Designing a minibinder against an HD domain-containing protein

How can a binder grip a surface where greasy side chains lie among charged ones and exposed backbone? It has to cover the nonpolar groups while finding partners for any polar groups it takes out of water. That is the problem at this site on an HD domain-containing protein from Pseudomonadota.

Target sequence: MSDTPVSDPVRQELLDIFVGRATRRYGLSDINQLQHALQAAALAETDGAPSATVLASLLHDVGHMIHGLGEDPAARGVDDVHEELGARWLAERFGPAVSEPVRLHVAAKRYLCTVESDYFGKLAPDSVRSLELQGGLMSPDEIAAFRANPFHAEAVRLRRYDEEAKDPRAQTPDFDHYLRHIPACRR

Starting binder: DEEFERRVRRYARRLAEAFGKDEEKRRRFARKMVEKFAELAEARGIKLSRRAIKRVVDEVIREVESQ

The predicted pose of the binder on its target:
Amino acid sequence: MSDTPVSDPVRQELLDIFVGRATRRYGLSDINQLQHALQAAALAETDGAPSATVLASLLHDVGHMIHGLGEDPAARGVDDVHEELGARWLAERFGPAVSEPVRLHVAAKRYLCTVESDYFGKLAPDSVRSLELQGGLMSPDEIAAFRANPFHAEAVRLRRYDEEAKDPRAQTPDFDHYLRHIPACRR
Amino acid sequence: DEEFERRVRRYARRLAEAFGKDEEKRRRFARKMVEKFAELAEARGIKLSRRAIKRVVDEVIREVESQ
Repeated sequence: MSDTPVSDPVRQELLDIFVGRATRRYGLSDINQLQHALQAAALAETDGAPSATVLASLLHDVGHMIHGLGEDPAARGVDDVHEELGARWLAERFGPAVSEPVRLHVAAKRYLCTVESDYFGKLAPDSVRSLELQGGLMSPDEIAAFRANPFHAEAVRLRRYDEEAKDPRAQTPDFDHYLRHIPACRR
Repeated sequence: DEEFERRVRRYARRLAEAFGKDEEKRRRFARKMVEKFAELAEARGIKLSRRAIKRVVDEVIREVESQ
């Protein structure tokens, strides 16, 4: 049929969301959202993570970018449940190896804060605030349920990249570079 | 034990600092934290009662509020 690759519409959709909308919401916090996504993906790729984990890291905050609650809900004391919204959106486009670590990455933060004493101390101040809005520490029953989920290890892996991806001076490849992982992860 | 109590103090301090001026939210989340630490202590066999955990948390919050 065609000798040239047909662009997957998901590629353009993601560019519009992360590059286009980040431009429309331009401000110091909005720049950090794109940089955050790129840094999480870069950490995963440099670590040799599978394509699904690189994409999950790149796209984990997509729920913040597609909701109608305005900028910085956590500063207003609002939990926007971005991980659930984002995971549903991703599940329509990708397999569960992308969507489920994203769905679980907030629970992974709660989990790590509960089971690793050093992890909580390293959280950024905004992560501490959002932790409490998102439910705080896990109960023993919540720990057991999280550990029983087949994607819990990848969610923990993603959460570690998420927390590290907060360096305003870090250099990364651009957003388009990471879209090379899409063909391996499409539904 | 002593490590668990140090962890309770650290968590309470960072929570109090994170919510700063919002005393109502700070107190609400402190109560939830006491219940969760009490559940964790019980599950791990740590001999630190809910009442003792609450005293530690309240002490730390008062310290932060006086800053």

The 67-residue binder presents its first two helices to the target; every residue numbered above 100 belongs to the target. All structures and binding outcomes here are computed, and none comes from an experiment. Each mutant is made from the running best, initially the starting binder, and compared with it.

1. What happens with histidine in place of Tyr11, on the binder's first helix? Prediction: The mutant comes out far behind. Tyrosine lies against the target's Phe120, Leu131, Glu132 and Leu137 and hydrogen-bonds to Glu132. With histidine, no reliable binding arrangement emerges, perhaps because the smaller, more polar ring fills this largely nonpolar patch poorly.

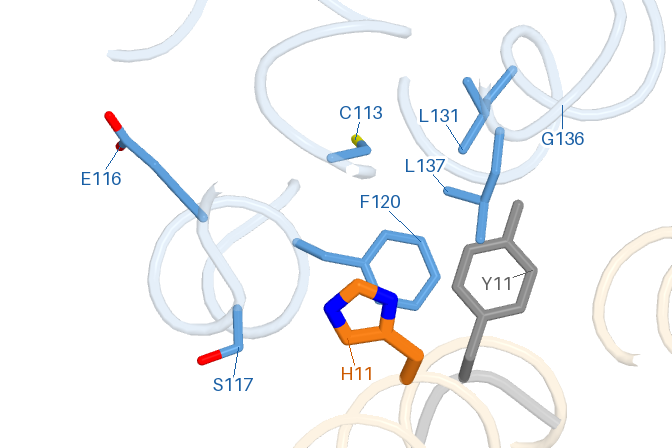
Histidine (orange) in place of Tyr11 (gray), with target residues including Phe120, Leu131 and Leu137 in blue. These views use one predicted model apiece and draw its polar contacts as dashes; some don't hold up in repeat predictions, and the text doesn't count them.

2. How does valine in place of Arg14, a turn further along, fare? Prediction: It falls far behind the running best. Arginine rests on Phe120 and hydrogen-bonds to the target backbone at Phe120, Gly121 and Leu123. The mutant cannot be placed with confidence, plausibly because valine's short side chain offers no hydrogen bonds.

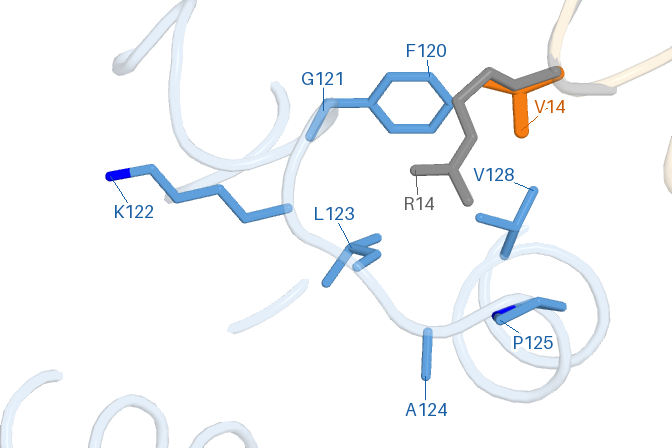
Valine in place of Arg14, overlaid on the earlier pose beside target Phe120, Gly121 and Leu123.

3. What about asparagine in place of Tyr11? Prediction: This mutant comes out behind, and its position on the target is uncertain. Asparagine can form hydrogen bonds, but probably lacks both the reach to Glu132 and the broad face that tyrosine lays against Phe120 and the two leucines.

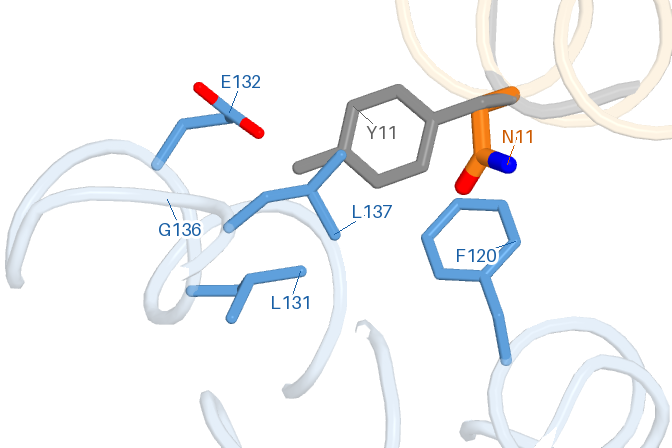
Asparagine in place of Tyr11, overlaid on the earlier pose beside target Phe120, Glu132 and Leu137.

4. What follows from lysine in place of Phe19, late in the first helix? Prediction: The mutation leaves the design behind. Phenylalanine leans on the target's Arg129 and Glu132, whereas the lysine mutant has no dependable pose. Lysine might pair with the glutamate, but it gives up the ring and may be repelled by the arginine.

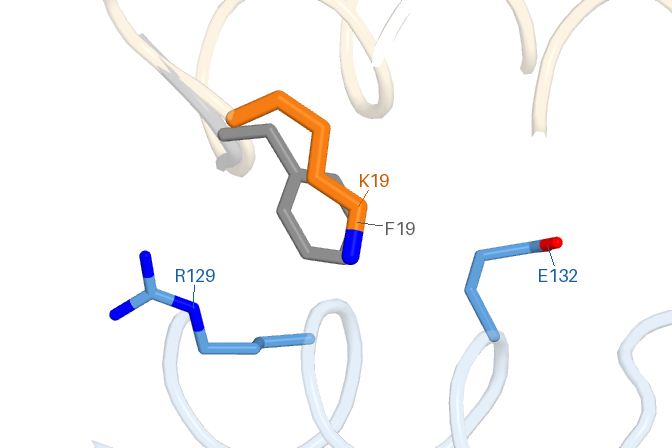
Lysine in place of Phe19, overlaid on the earlier pose beside target Arg129 and Glu132.

5. How does methionine in place of Leu15, on the same helix, compare? Prediction: The two come out about level, and leucine stays. Methionine keeps leucine's contact with Glu132 and also reaches Phe120. Elsewhere, Tyr11 loses its hydrogen bond to Glu132, Ala18 leaves Val128 and Phe19 leaves Arg129, so gains and losses may cancel.

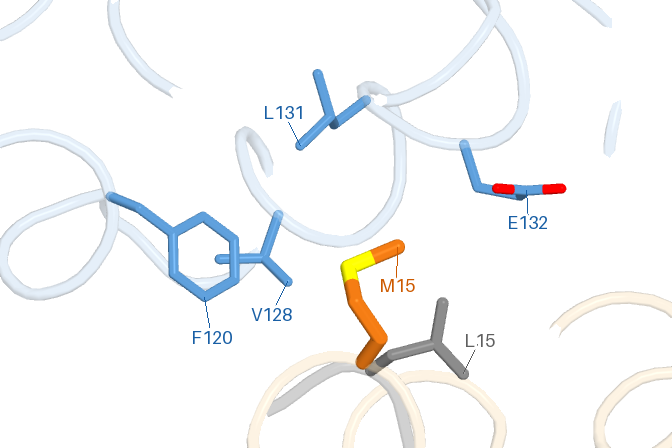
Methionine in place of Leu15, with target Phe120, Val128, Leu131 and Glu132.

6. What does phenylalanine in place of Arg7, early in the first helix, do? Prediction: It comes out far ahead and becomes the running best. Arginine touches Ser117 and hydrogen-bonds to the backbone of Cys113 and Thr114; phenylalanine instead settles against Phe120 and Leu137. Meanwhile, Val128 trades its contact with Ala18 for one with Arg14. Covering nonpolar surface seems worth more here than the hydrogen bonds given up.

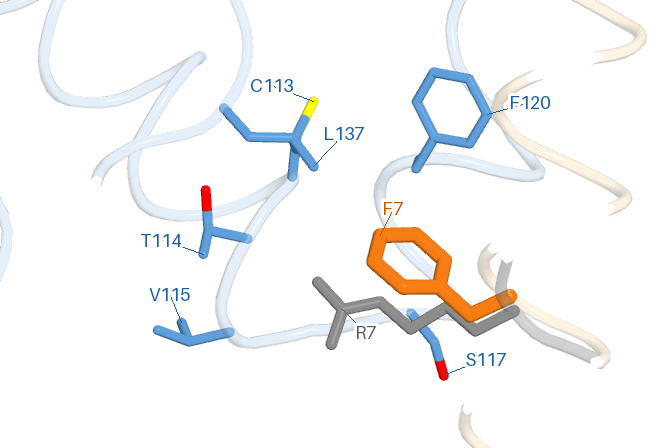
Phenylalanine in place of Arg7, with target Cys113, Thr114, Phe120 and Leu137.

7. On the binder's second helix, what comes of tyrosine in place of Arg44? Prediction: The design drops far behind. Arginine donates a hydrogen bond to the backbone of Thr114, while tyrosine only grazes Ile143. The rigid ring probably cannot deliver a donor to the spot that the long, flexible arginine reaches.

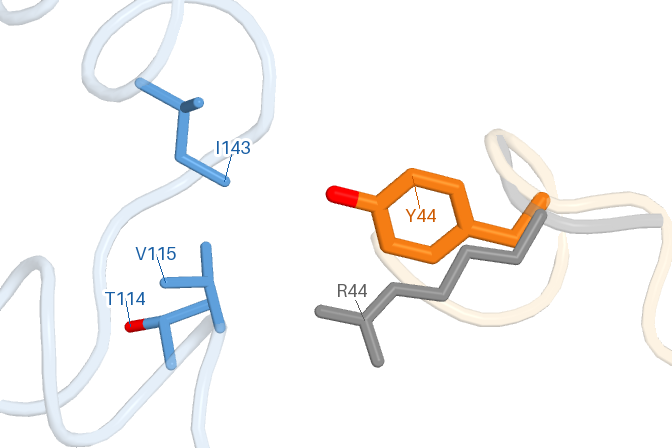
Tyrosine in place of Arg44, with target Thr114, Val115 and Ile143.

8. How does arginine in place of Lys32, also on the second helix, fare? Prediction: This mutant comes out ahead and is carried forward. Lysine has no lasting contact with the target, but arginine lies against Glu132 and forms a salt bridge with it. The charge is unchanged, so the benefit likely comes from arginine's reach and its flat, hydrogen-bonding guanidinium group.

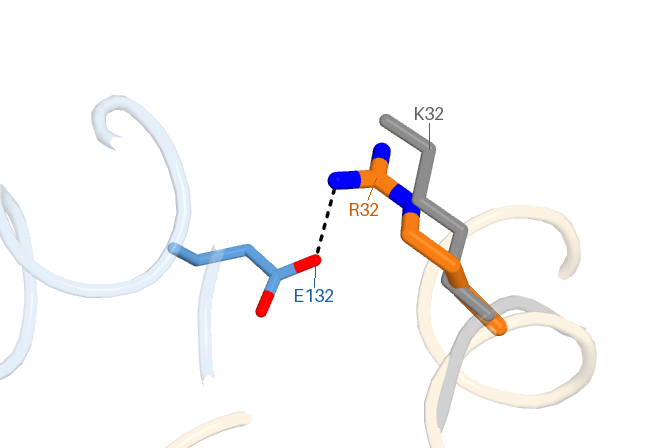
Arginine in place of Lys32, with target Glu132.

9. What happens with arginine in place of Phe7, now that Arg32 is present? Prediction: The reversal lands far behind. Phenylalanine touches Ser117, Phe120 and Leu137; arginine keeps only Ser117 and adds a hydrogen bond to the Thr114 backbone. The binder's Arg10 also loses its contact with Phe120. Again, nonpolar coverage appears to matter most at position 7.

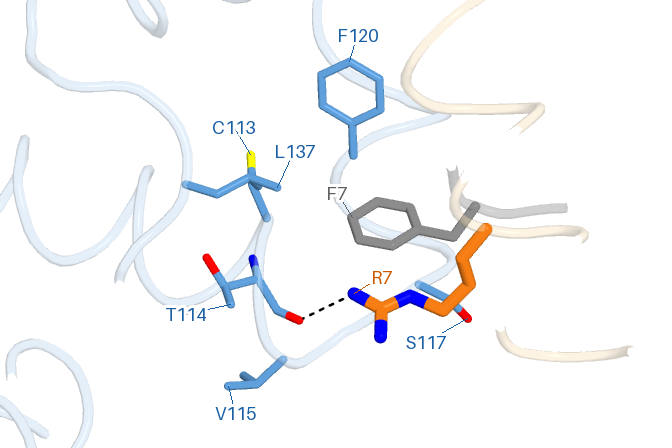
Arginine in place of Phe7, with target Thr114, Ser117, Phe120 and Leu137.

10. What about isoleucine in place of Tyr11? Prediction: It comes out far behind, with no trustworthy placement on the target. In the running best, tyrosine nestles against Phe120, Leu131 and Leu137. Isoleucine is nonpolar but short and branched, which suggests that greasiness alone is not enough here.

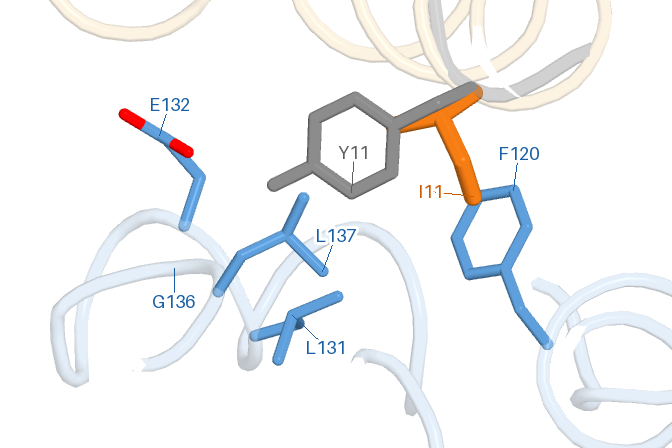
Isoleucine in place of Tyr11, overlaid on the earlier pose beside target Phe120, Leu131 and Leu137.

11. What does aspartate in place of Ala43, on the second helix, do? Prediction: The mutant moves ahead and becomes the running best. Both side chains touch Pro140, so the local contact does not explain the gain. Further off, the binder's Tyr11 gains contact with Glu132, and Phe29 with Leu133, possibly reflecting a small shift in how the binder sits.

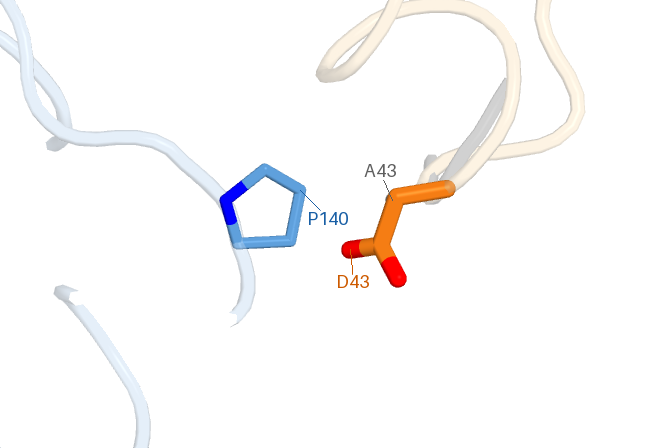
Aspartate in place of Ala43, with target Pro140.

12. How does phenylalanine in place of Tyr11 compare? Prediction: It finishes far behind, and no convincing complex emerges. The mutation removes only the hydroxyl from a residue that hydrogen-bonds to Glu132 in the running best. That polar tip therefore seems to matter alongside the ring's contacts with Phe120, Leu131 and Leu137.

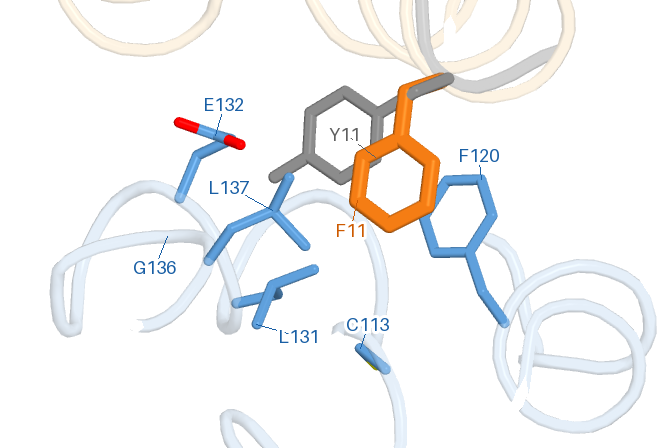
Phenylalanine in place of Tyr11, overlaid on the earlier pose beside target Phe120, Leu131 and Glu132.

13. What comes of histidine in place of Tyr11 in the present running best? Prediction: Once more it comes out far behind. Histidine touches Phe120 and Leu137 but misses Leu131 and Glu132, hydrogen bond included, and the binder's Lys36 loses contact with Ser139. The smaller ring apparently spans only part of the patch.

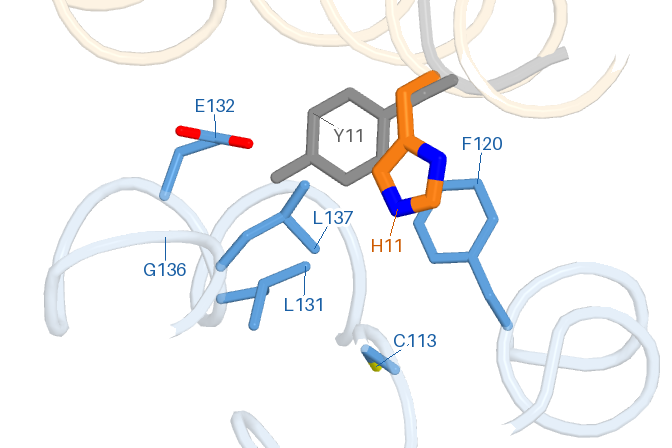
Histidine in place of Tyr11, with target Phe120, Leu131, Glu132 and Leu137.

14. With Asp43 present, how does arginine in place of Phe7 fare? Prediction: The mutation puts the design far behind. Arginine touches Thr114 and hydrogen-bonds to the backbone of Cys113 and Thr114, but gives up the ring's contacts with Ser117 and Phe120. Packing is also lost between Arg10 and Phe120, Tyr11 and Glu132, and Arg14 and Val128, so Phe7 may help seat its neighbours.

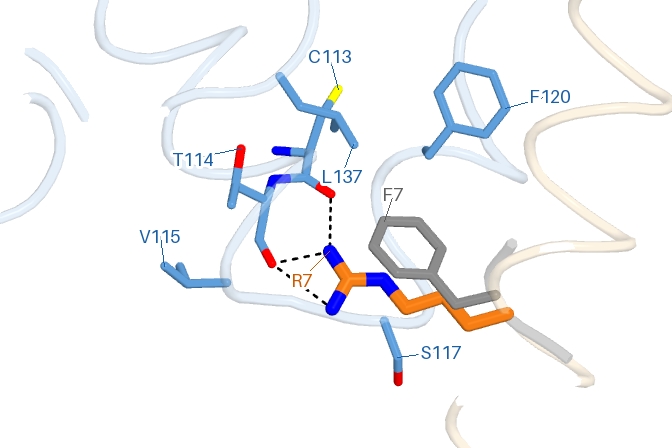
Arginine in place of Phe7, with target Cys113, Thr114, Ser117 and Phe120.

15. What follows from glycine in place of Asp43? Prediction: This mutant comes out behind. Aspartate rests on Pro140, whereas glycine keeps no consistent contact with the target. The missing side chain may be responsible, as may glycine's tendency to loosen a helix.

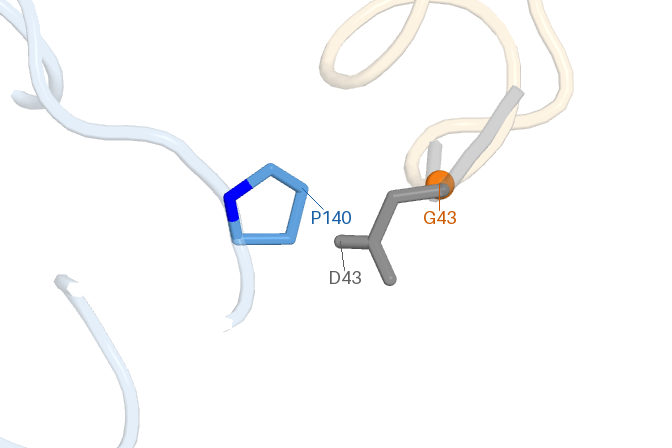
Glycine in place of Asp43, with target Pro140.

16. What happens with methionine in place of Tyr11? Prediction: The design falls far behind, and how it would sit is unclear. Methionine is long and nonpolar, but presumably cannot replace both a flat ring against Phe120, Leu131 and Leu137 and a hydrogen bond to Glu132.

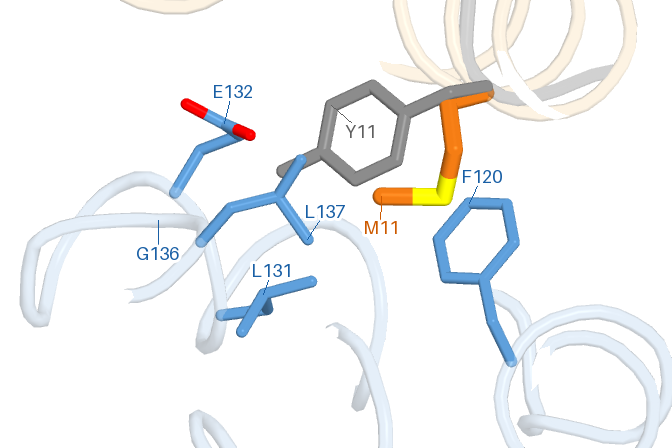
Methionine in place of Tyr11, overlaid on the earlier pose beside target Phe120, Glu132 and Leu137.

The overall best is mutant 11, with phenylalanine in place of Arg7, arginine in place of Lys32 and aspartate in place of Ala43. It comes out far ahead of the starting binder in the prediction, and its interface is modelled with confidence.

Final sequence: DEEFERFVRRYARRLAEAFGKDEEKRRRFARRMVEKFAELAEDRGIKLSRRAIKRVVDEVIREVESQ

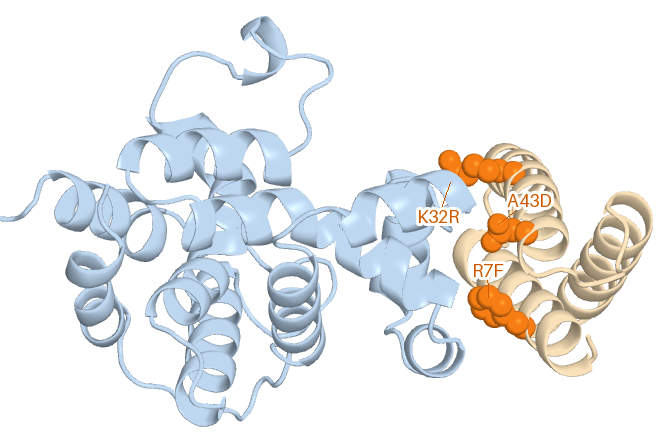
The whole final complex, with the target pale blue, the binder pale orange and the side chains that differ from the start as orange spheres.

What, then, does this target want? On the binder's first helix, the predictions favor a cluster around the target's Phe120: phenylalanine at 7 to cover nonpolar surface, tyrosine at 11 to combine packing with a hydrogen bond to Glu132, and arginine at 14 to bond to exposed backbone. Phenylalanine suits position 19, and either leucine or methionine serves at 15.

On the second helix, they favor arginine at 32 for a salt bridge to Glu132, aspartate at 43 beside Pro140, and arginine at 44 to reach the Thr114 backbone. The binder's Lys36, Phe37 and Leu40 also contact the target, but their preferences are untested.

The predictions argue against replacing Tyr11, even with phenylalanine, and against arginine at 7, valine at 14, lysine at 19, glycine at 43 and tyrosine at 44. Trading a backbone-bonding arginine for a ring is favored at 7, where the ring finds nonpolar surface to cover, and disfavored at 44, where it finds almost none.